The target is the bacterial enamine deaminase RidA.

Target sequence: MTGAALLFVAVASQAVAQDAGGYEKQSYNYSEWAKGRFSEVVTVKNPGRLLFLGGIGAEDEATTSGGAIKHVGDFGAQCRYAWDKIKRILEKQGGTLNDVIKATTFVTDIRSFPEAGKCRGEVFAGSTQPAGTFVAVSQLAWPGMMIEVDVIAATAK

Starting binder sequence: GRGPVAYVLPWMPFKDDEDDYRVMRPIYRQYLRDALAQAGIELSEEEFEREFEREFEEWWEDWLRRQ

Predicted complex (target, then binder):
């Protein structure tokens, strides 16, 4: 005689919280010259959200036109203001500057490159550098605009 | 003349003065060639190198003062 009726065991397994273990962001540099300067590649696994920011420069956010540019003639101040706006946009979405995975920077004068680098270094002090592209162009959307930044970010949720 | 419409470079944070000097020197040289061409100004190579050295060193010293 076999007591098969006594072998019923209800095993309740709890689902592992997938959101806690799924999100992963990594950065890589394969070229020696690129180390410490930017990320050649940023990989993202299982983001909760991807954030695509519009191009942001020193447009005075207090106006209704967008064509009023703050800090005309002062590249560093324009750079800091643009990134301050980006930081605040990310915060409104529950993110931080550490969530930036790609930034494309447009300037109107290639000689601004080291000042852009200083500004960028201050912005990402203590954070992993995103992937990036730097472009000097003859003109941006409005007279007086010296910098415009196009950001992509990823958040866990 | 023909002028540049864009310079495309890797995104780079500022590292230190010696590295930035070395990186910016060839970039500035090309900038000056393009600016002269845009203005229709022709210089001999000898004249260009003298102007480049003067302008780059002045620009570099000004950058150092602004840090």

All structures and effects on binding described here are computed predictions, not measurements.

## Trial 1: Positions 14, 19 and 23

Phe14→Asp/Asp19→Pro/Val23→Arg in the binder is expected to lower affinity for the target, so the starting design remains the parent, the best design so far and the basis for the next trial. In the parent, Phe14 rests on target Pro114, Asp19 forms a salt bridge with target Arg37, and Val23 only grazes the surface. The variant cannot be placed reliably on the target. Losing the salt bridge while putting a proline into the first helix could contribute, but the mutations cannot be separated.

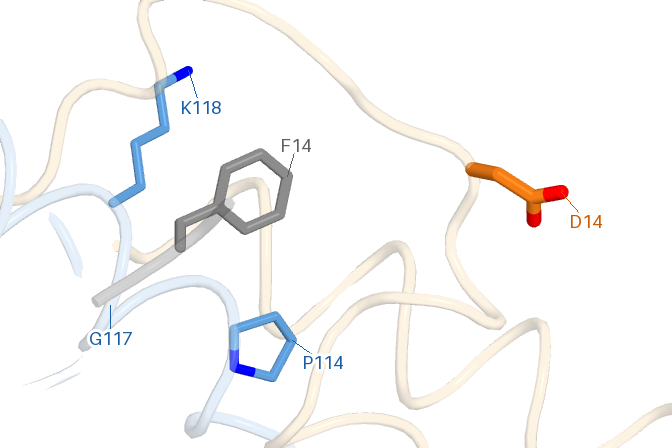
Phe14→Asp laid onto the parent's pose near target Pro114, Gly117 and Lys118, with the old side chain gray, the new one orange and target residues blue. These views use one predicted model apiece and draw its polar contacts as dashes; the discussion ignores those that don't recur across predictions.

## Trial 2: Positions 9, 11 and 27

Against the parent, Leu9→Phe/Trp11→Lys/Ile27→Phe likely loses on predicted binding and is dropped. Binder Leu9 and Ile27 normally share the hydrophobic patch formed by target Ile110 and Phe113, while Trp11 lies against target Phe38, Thr105 and Arg120. There is no dependable structure for the variant, though a lysine so near that arginine could plausibly be repelled.

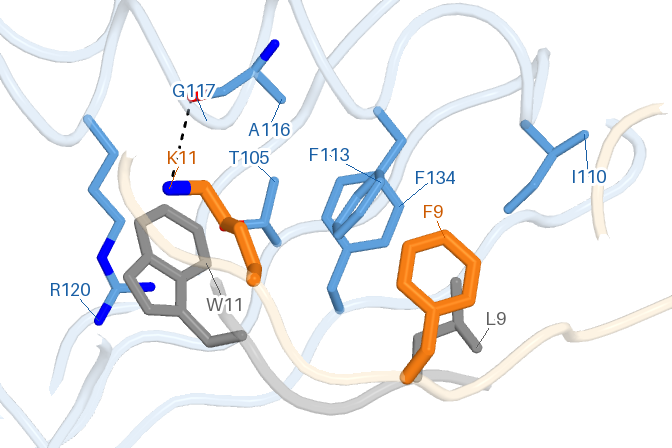
Trp11→Lys and Leu9→Phe, with target residues including Thr105, Phe113, Arg120 and Phe134.

## Trial 3: Position 13

From what the model says, Pro13→Val likely has little effect on binding, and the parent stays. The proline simply leans on target Arg37. Valine, which has the backbone NH that proline lacks, makes a main-chain hydrogen bond with that residue and also reaches target Gly121 and Gln129. Nearby contacts shift too, with binder Trp11 exchanging target Phe38 for Ala103. The added contacts bring no clear net gain.

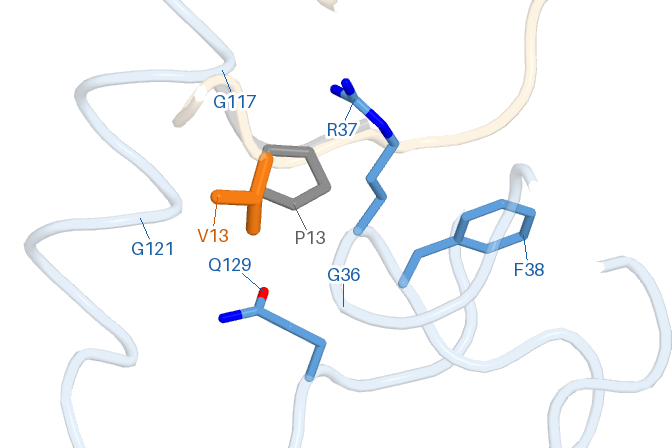
Pro13→Val, with target residues including Arg37, Gly121 and Gln129.

## Trial 4: Positions 8, 9 and 11

Val8→Ser/Leu9→Phe/Trp11→Phe is expected to leave affinity about intact and is not carried forward. Serine gives up most of valine's contact with target Val135. Binder Phe9 keeps the leucine's partners, and Phe11 stays against target Arg120 while adding a backbone hydrogen bond to Gly132. Since Phe9 is accommodated here, suspicion in trial 2 shifts toward the other two mutations.

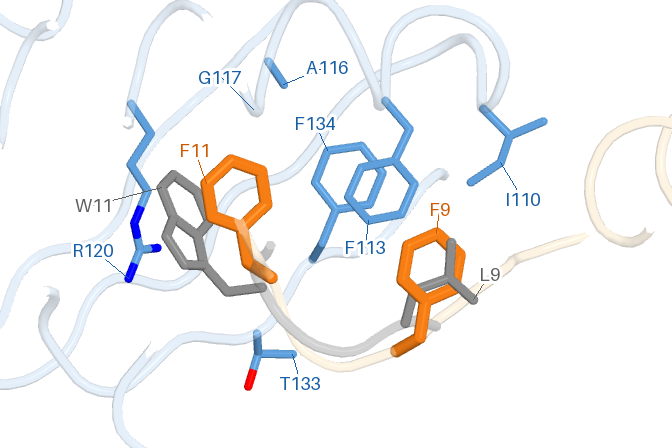
Trp11→Phe and Leu9→Phe, with target residues including Ile110, Phe113, Arg120 and Phe134.

## Trial 5: Positions 27, 59 and 66

Ile27→Leu/Trp59→Lys/Arg66→His is predicted to lose to the parent on binding and is discarded. In the parent, Ile27 covers target Ile110 and Phe113, Trp59 lies over target Arg111 and Pro114, and Arg66 pairs with target Glu115. The model finds no convincing arrangement for the variant. Putting lysine beside a target arginine looks the harshest change, although this trial does not isolate it.

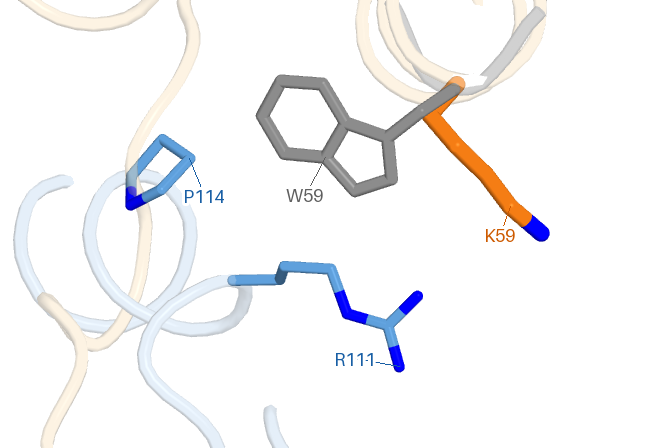
Trp59→Lys laid onto the parent's pose, beside target Arg111 and Pro114.

## Trial 6: Position 59

According to the model, Trp59→Gln likely diminishes binding, so the tryptophan stays. Even this neutral replacement, made alone, leaves the binder without a well-defined position on the target. The inference is that the broad indole ring matters in itself, covering target Pro114 and Arg111 as a flexible polar side chain cannot. Its loss may also account for trial 5.

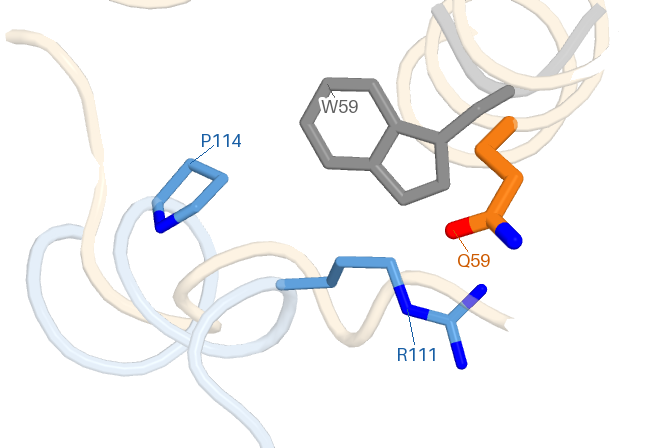
Trp59→Gln laid onto the parent's pose, beside target Arg111 and Pro114.

## Trial 7: Positions 7, 12 and 13

Tyr7→Asp/Met12→Phe/Pro13→Asp is expected to lower affinity and is set aside. Binder Tyr7 ordinarily pairs its backbone with target Ala136 and contacts Ile110, Met12 spans target Arg37 and Phe113, and Pro13 touches the same arginine. Aspartate seems a poor match for the nonpolar surroundings of position 7, but the modelled complex is too uncertain to assign a cause.

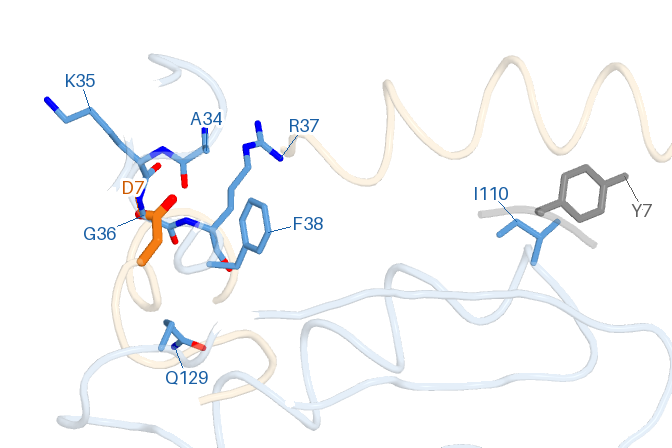
Tyr7→Asp laid onto the parent's pose, with target residues including Arg37, Phe38 and Ile110.

## Trial 8: Positions 11, 13 and 35

Against the parent, Trp11→Asp/Pro13→Val/Ala35→Arg likely wins on predicted binding, and all three mutations are carried forward. Where tryptophan offered packing, binder Asp11 forms a salt bridge with target Arg120 and hydrogen bonds to Thr105 and the Gly132 backbone. Binder Val13 again bonds to the main chain of target Arg37. Binder Arg35 comes near the like-charged target Arg111, whereas alanine had no steady partner.

The surrounding salt bridges rearrange as well: binder Asp16 engages target Lys118, Asp17 and Asp20 replace Asp19 at target Arg37, and Arg66 releases target Glu115. Since Val13 alone was neutral, the charge pairing of Asp11 is an attractive explanation, but the gain belongs to the combination.

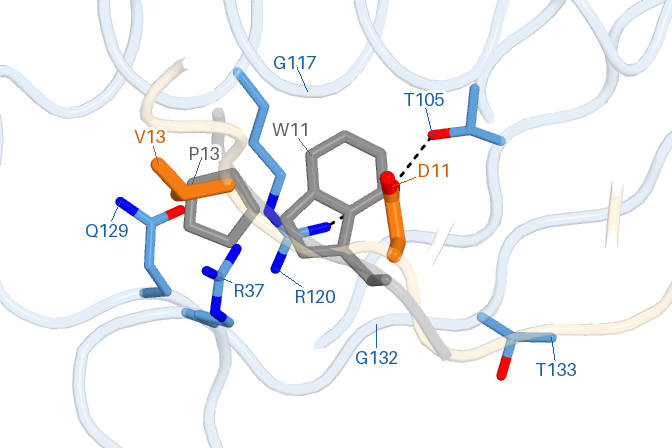
Trp11→Asp and Pro13→Val, with target residues including Arg37, Thr105, Arg120 and Gly132.

## Trial 9: Positions 16, 17 and 27

In the model, Asp16→Glu/Asp17→Asn/Ile27→His likely diminishes binding sharply, and the parent stands. Binder Glu16 preserves the salt bridge to target Lys118, but Asn17 loses the one to target Arg37. His27 still touches target Phe113 while losing Ile110. A polar ring on this hydrophobic patch and a missing charge pair could both hurt, and the return of binder Arg66 to target Glu115 does not compensate.

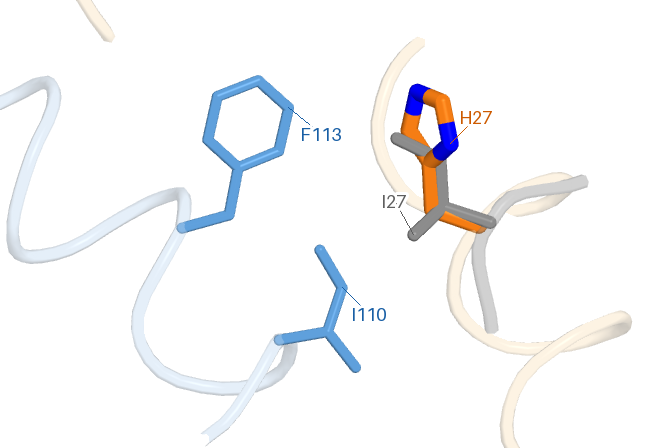
Ile27→His beside target Ile110 and Phe113.

## Trial 10: Positions 13, 20 and 31

Val13→Glu/Asp20→Trp/Tyr31→His is expected to reduce affinity and is not kept. Binder Glu13 retains the backbone bond to target Arg37 but trades some packing for hydrogen bonds to Gly121 and Gln129. Binder Trp20 rests on target Pro114, at the price of a salt bridge to Arg37. Binder His31 holds on to target Ile110 but loses tyrosine's packing and hydrogen bond with Arg111. Any of these losses might outweigh the new contacts.

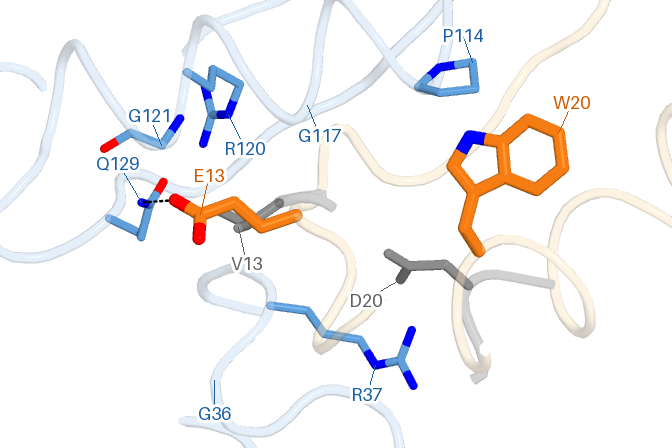
Val13→Glu and Asp20→Trp, with target residues including Arg37, Pro114, Gly121 and Gln129.

## Trial 11: Position 14

Phe14→Ser is predicted to beat the parent on binding, and this variant becomes the new parent. The phenylalanine lies along a target helix, touching Phe113, Pro114, Gly117 and Lys118. Serine keeps only the latter pair but gains a backbone hydrogen bond with Gly117, perhaps because a small side chain lets the loop settle closer. Binder Val13 now reaches target Arg120, Asp17 replaces Asp16 at target Lys118, and Asp19 regains target Arg37.

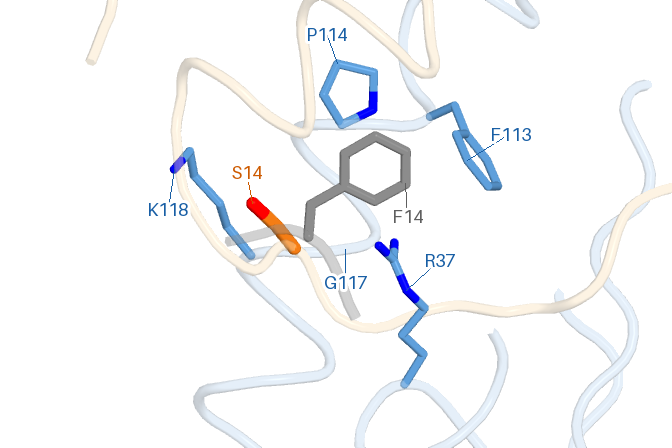
Phe14→Ser, with target Arg37, Phe113, Pro114, Gly117 and Lys118.

## Trial 12: Positions 11, 13 and 67

From what the model says, Asp11→Ser/Val13→Tyr/Gln67→Glu likely weakens binding greatly, so it is dropped. Binder Ser11 keeps the backbone bond to target Gly132 but loses the Arg120 salt bridge and the Thr105 hydrogen bond. Tyr13 preserves most of valine's contacts, while Glu67 gives up glutamine's hydrogen bond to target Lys118. The result fits an important role for the binder's Asp11 carboxylate without isolating it.

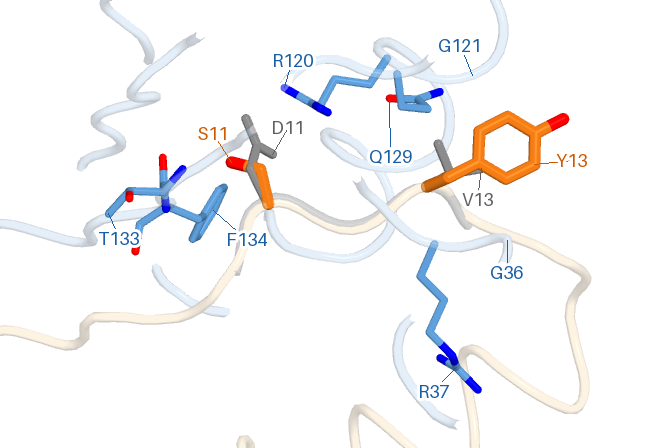
Asp11→Ser and Val13→Tyr, with target residues including Arg37, Arg120, Gln129 and Thr133.

## Trial 13: Positions 9, 17 and 19

Leu9→Gly/Asp17→Lys/Asp19→Pro is expected to lower affinity severely, leaving the parent in place. Glycine maintains the strand pairing with target Phe134 but has no side chain to lay against that ring or Phe113. The other mutations remove salt bridges to target Lys118 and Arg37. Backbone pairing apparently cannot make up for losing both hydrophobic contact and complementary charge.

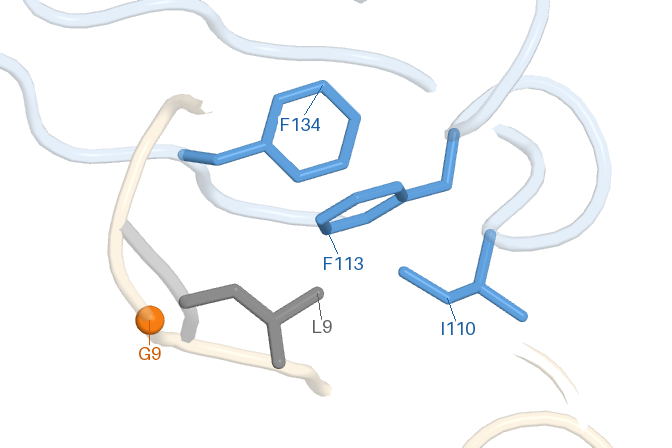
Leu9→Gly beside target Ile110, Phe113 and Phe134.

## Trial 14: Aspartate at position 9

Against the parent, Leu9→Asp likely loses heavily on predicted binding and is rejected. Leucine sits against the rings of target Phe113 and Phe134, and with aspartate there no reliable complex emerges. Burying a carboxylate on such a surface would strip away its water without supplying a counter-charge, which probably explains why one mutation costs so much.

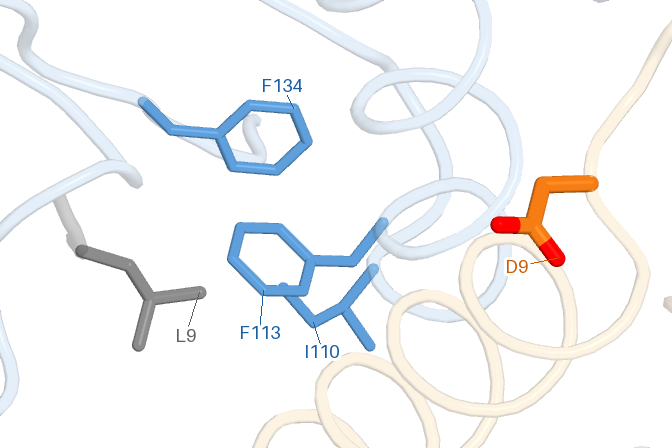
Leu9→Asp laid onto the parent's pose, beside target Ile110, Phe113 and Phe134.

## Trial 15: Phenylalanine at position 9

The model suggests that Leu9→Phe has essentially no effect on binding, and leucine is retained. Phenylalanine keeps the backbone bond and the contacts with target Phe113 and Phe134, and extends to Ile110. As in trial 4, there is room for the ring. The site seems to need a substantial hydrophobic group without rewarding bulk beyond leucine.

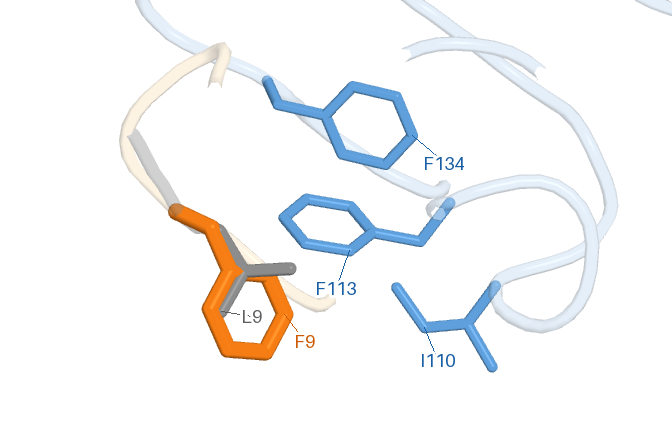
Leu9→Phe beside target Ile110, Phe113 and Phe134.

## Trial 16: Position 66

Arg66→His is expected to leave affinity about the same, so the parent is unchanged. The salt bridge to target Glu115 disappears, and histidine finds no lasting partner. This pair, near the binder's C-terminus, has come and gone in earlier variants and probably contributes little, as is common for charge pairs at the rim of an interface.

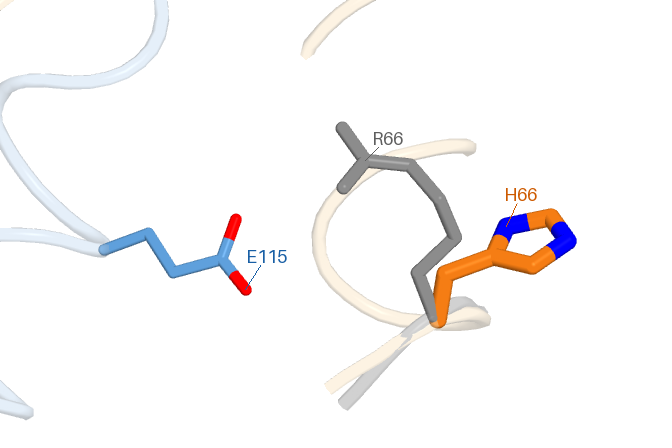
Arg66→His with target Glu115.

## Trial 17: Positions 13, 14 and 20

Compared with the parent, Val13→Ile/Ser14→Phe/Asp20→Val likely wins on computed binding and takes its place. Binder Ile13 keeps the backbone bond to target Arg37, and its packing shifts from Gly121 and Gln129 to Gly36. Binder Phe14 returns to target Phe113 and Pro114, giving up serine's bond to Gly117, and Val20 offers that same proline a nonpolar neighbour.

Serine outperformed phenylalanine in trial 11, so either the preference at position 14 depends on its neighbours or the other mutations outweigh the reversal. Phe14 and Val20 may form a joint hydrophobic cover for target Pro114, but that is not tested separately.

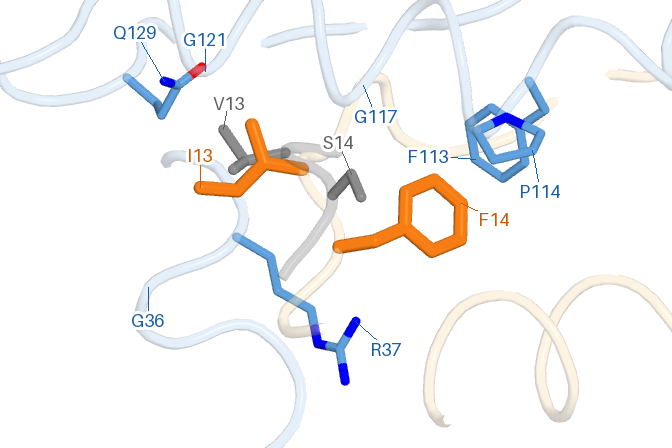
Val13→Ile and Ser14→Phe, with target residues including Gly36, Arg37, Phe113 and Pro114.

## Trial 18: Positions 8, 9 and 14

By the model's account, Val8→Ser/Leu9→Asn/Phe14→Ile likely diminishes binding by a wide margin and is discarded. Binder Ser8 only brushes target Val135, Asn9 keeps its backbone bond to target Phe134 but loses the packing there, and Ile14 no longer reaches target Phe113. Ser8 was tolerated in the combination of trial 4, so polar Asn9 is the stronger suspect, though all three mutations thin the hydrophobic contact.

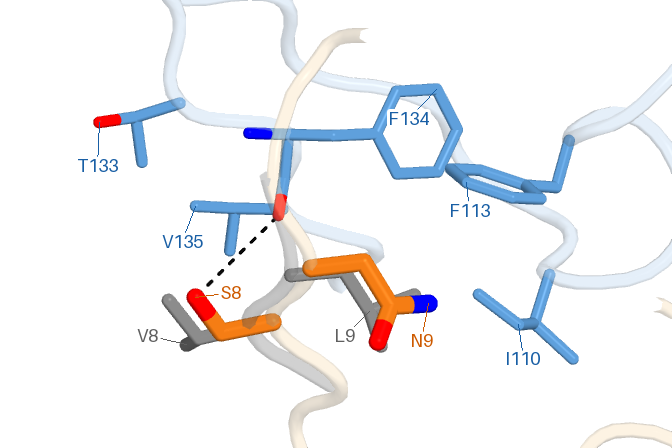
Leu9→Asn and Val8→Ser, with target residues including Phe113, Phe134 and Val135.

## What this target wants from a binder

The best design overall comes from trial 17. It differs from the start by Trp11→Asp/Pro13→Ile/Asp20→Val/Ala35→Arg and is predicted to bind far better, with a confidently modelled interface.

Final binder sequence: GRGPVAYVLPDMIFKDDEDVYRVMRPIYRQYLRDRLAQAGIELSEEEFEREFEREFEEWWEDWLRRQ

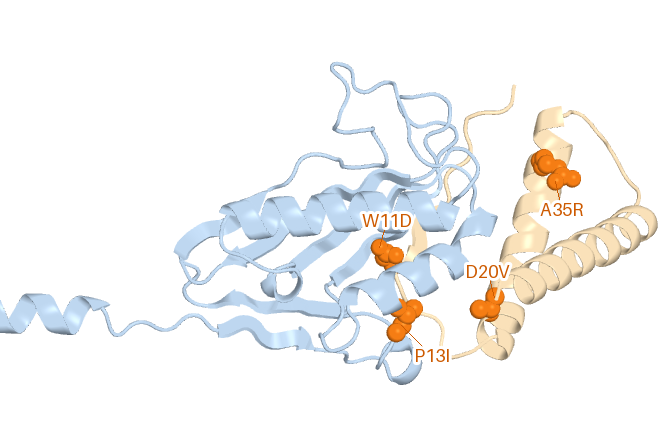
The whole final complex, with the target pale blue, the binder pale orange and side chains that differ from the start as orange spheres.

The predictions favor a binder strand whose positions 7 and 9 pair with the backbone of target Ala136 and Phe134, with leucine or phenylalanine at 9. They also favor keeping Trp59 over target Arg111 and Pro114. Single mutations support the side-chain choices at both 9 and 59.

Evidence from combined mutations points to aspartate at binder position 11, facing target Arg120 and Thr105, and to keeping Tyr7, Ile27 and Tyr31 around target Ile110. The best-scoring loops have valine or isoleucine at 13, bonded to the backbone of target Arg37. Position 14 does well as serine, or as phenylalanine alongside Ile13 and Val20. Some nearby acidic character seems useful against target Arg37 and Lys118, although the exact pairings vary, and the salt bridge from binder Arg66 appears dispensable.

The predictions argue most strongly against aspartate at binder position 9, and probably against glycine or asparagine there too. They disfavor flexible polar replacements for Trp59 and, less certainly, lysine or serine at 11 and histidine at 27 or 31.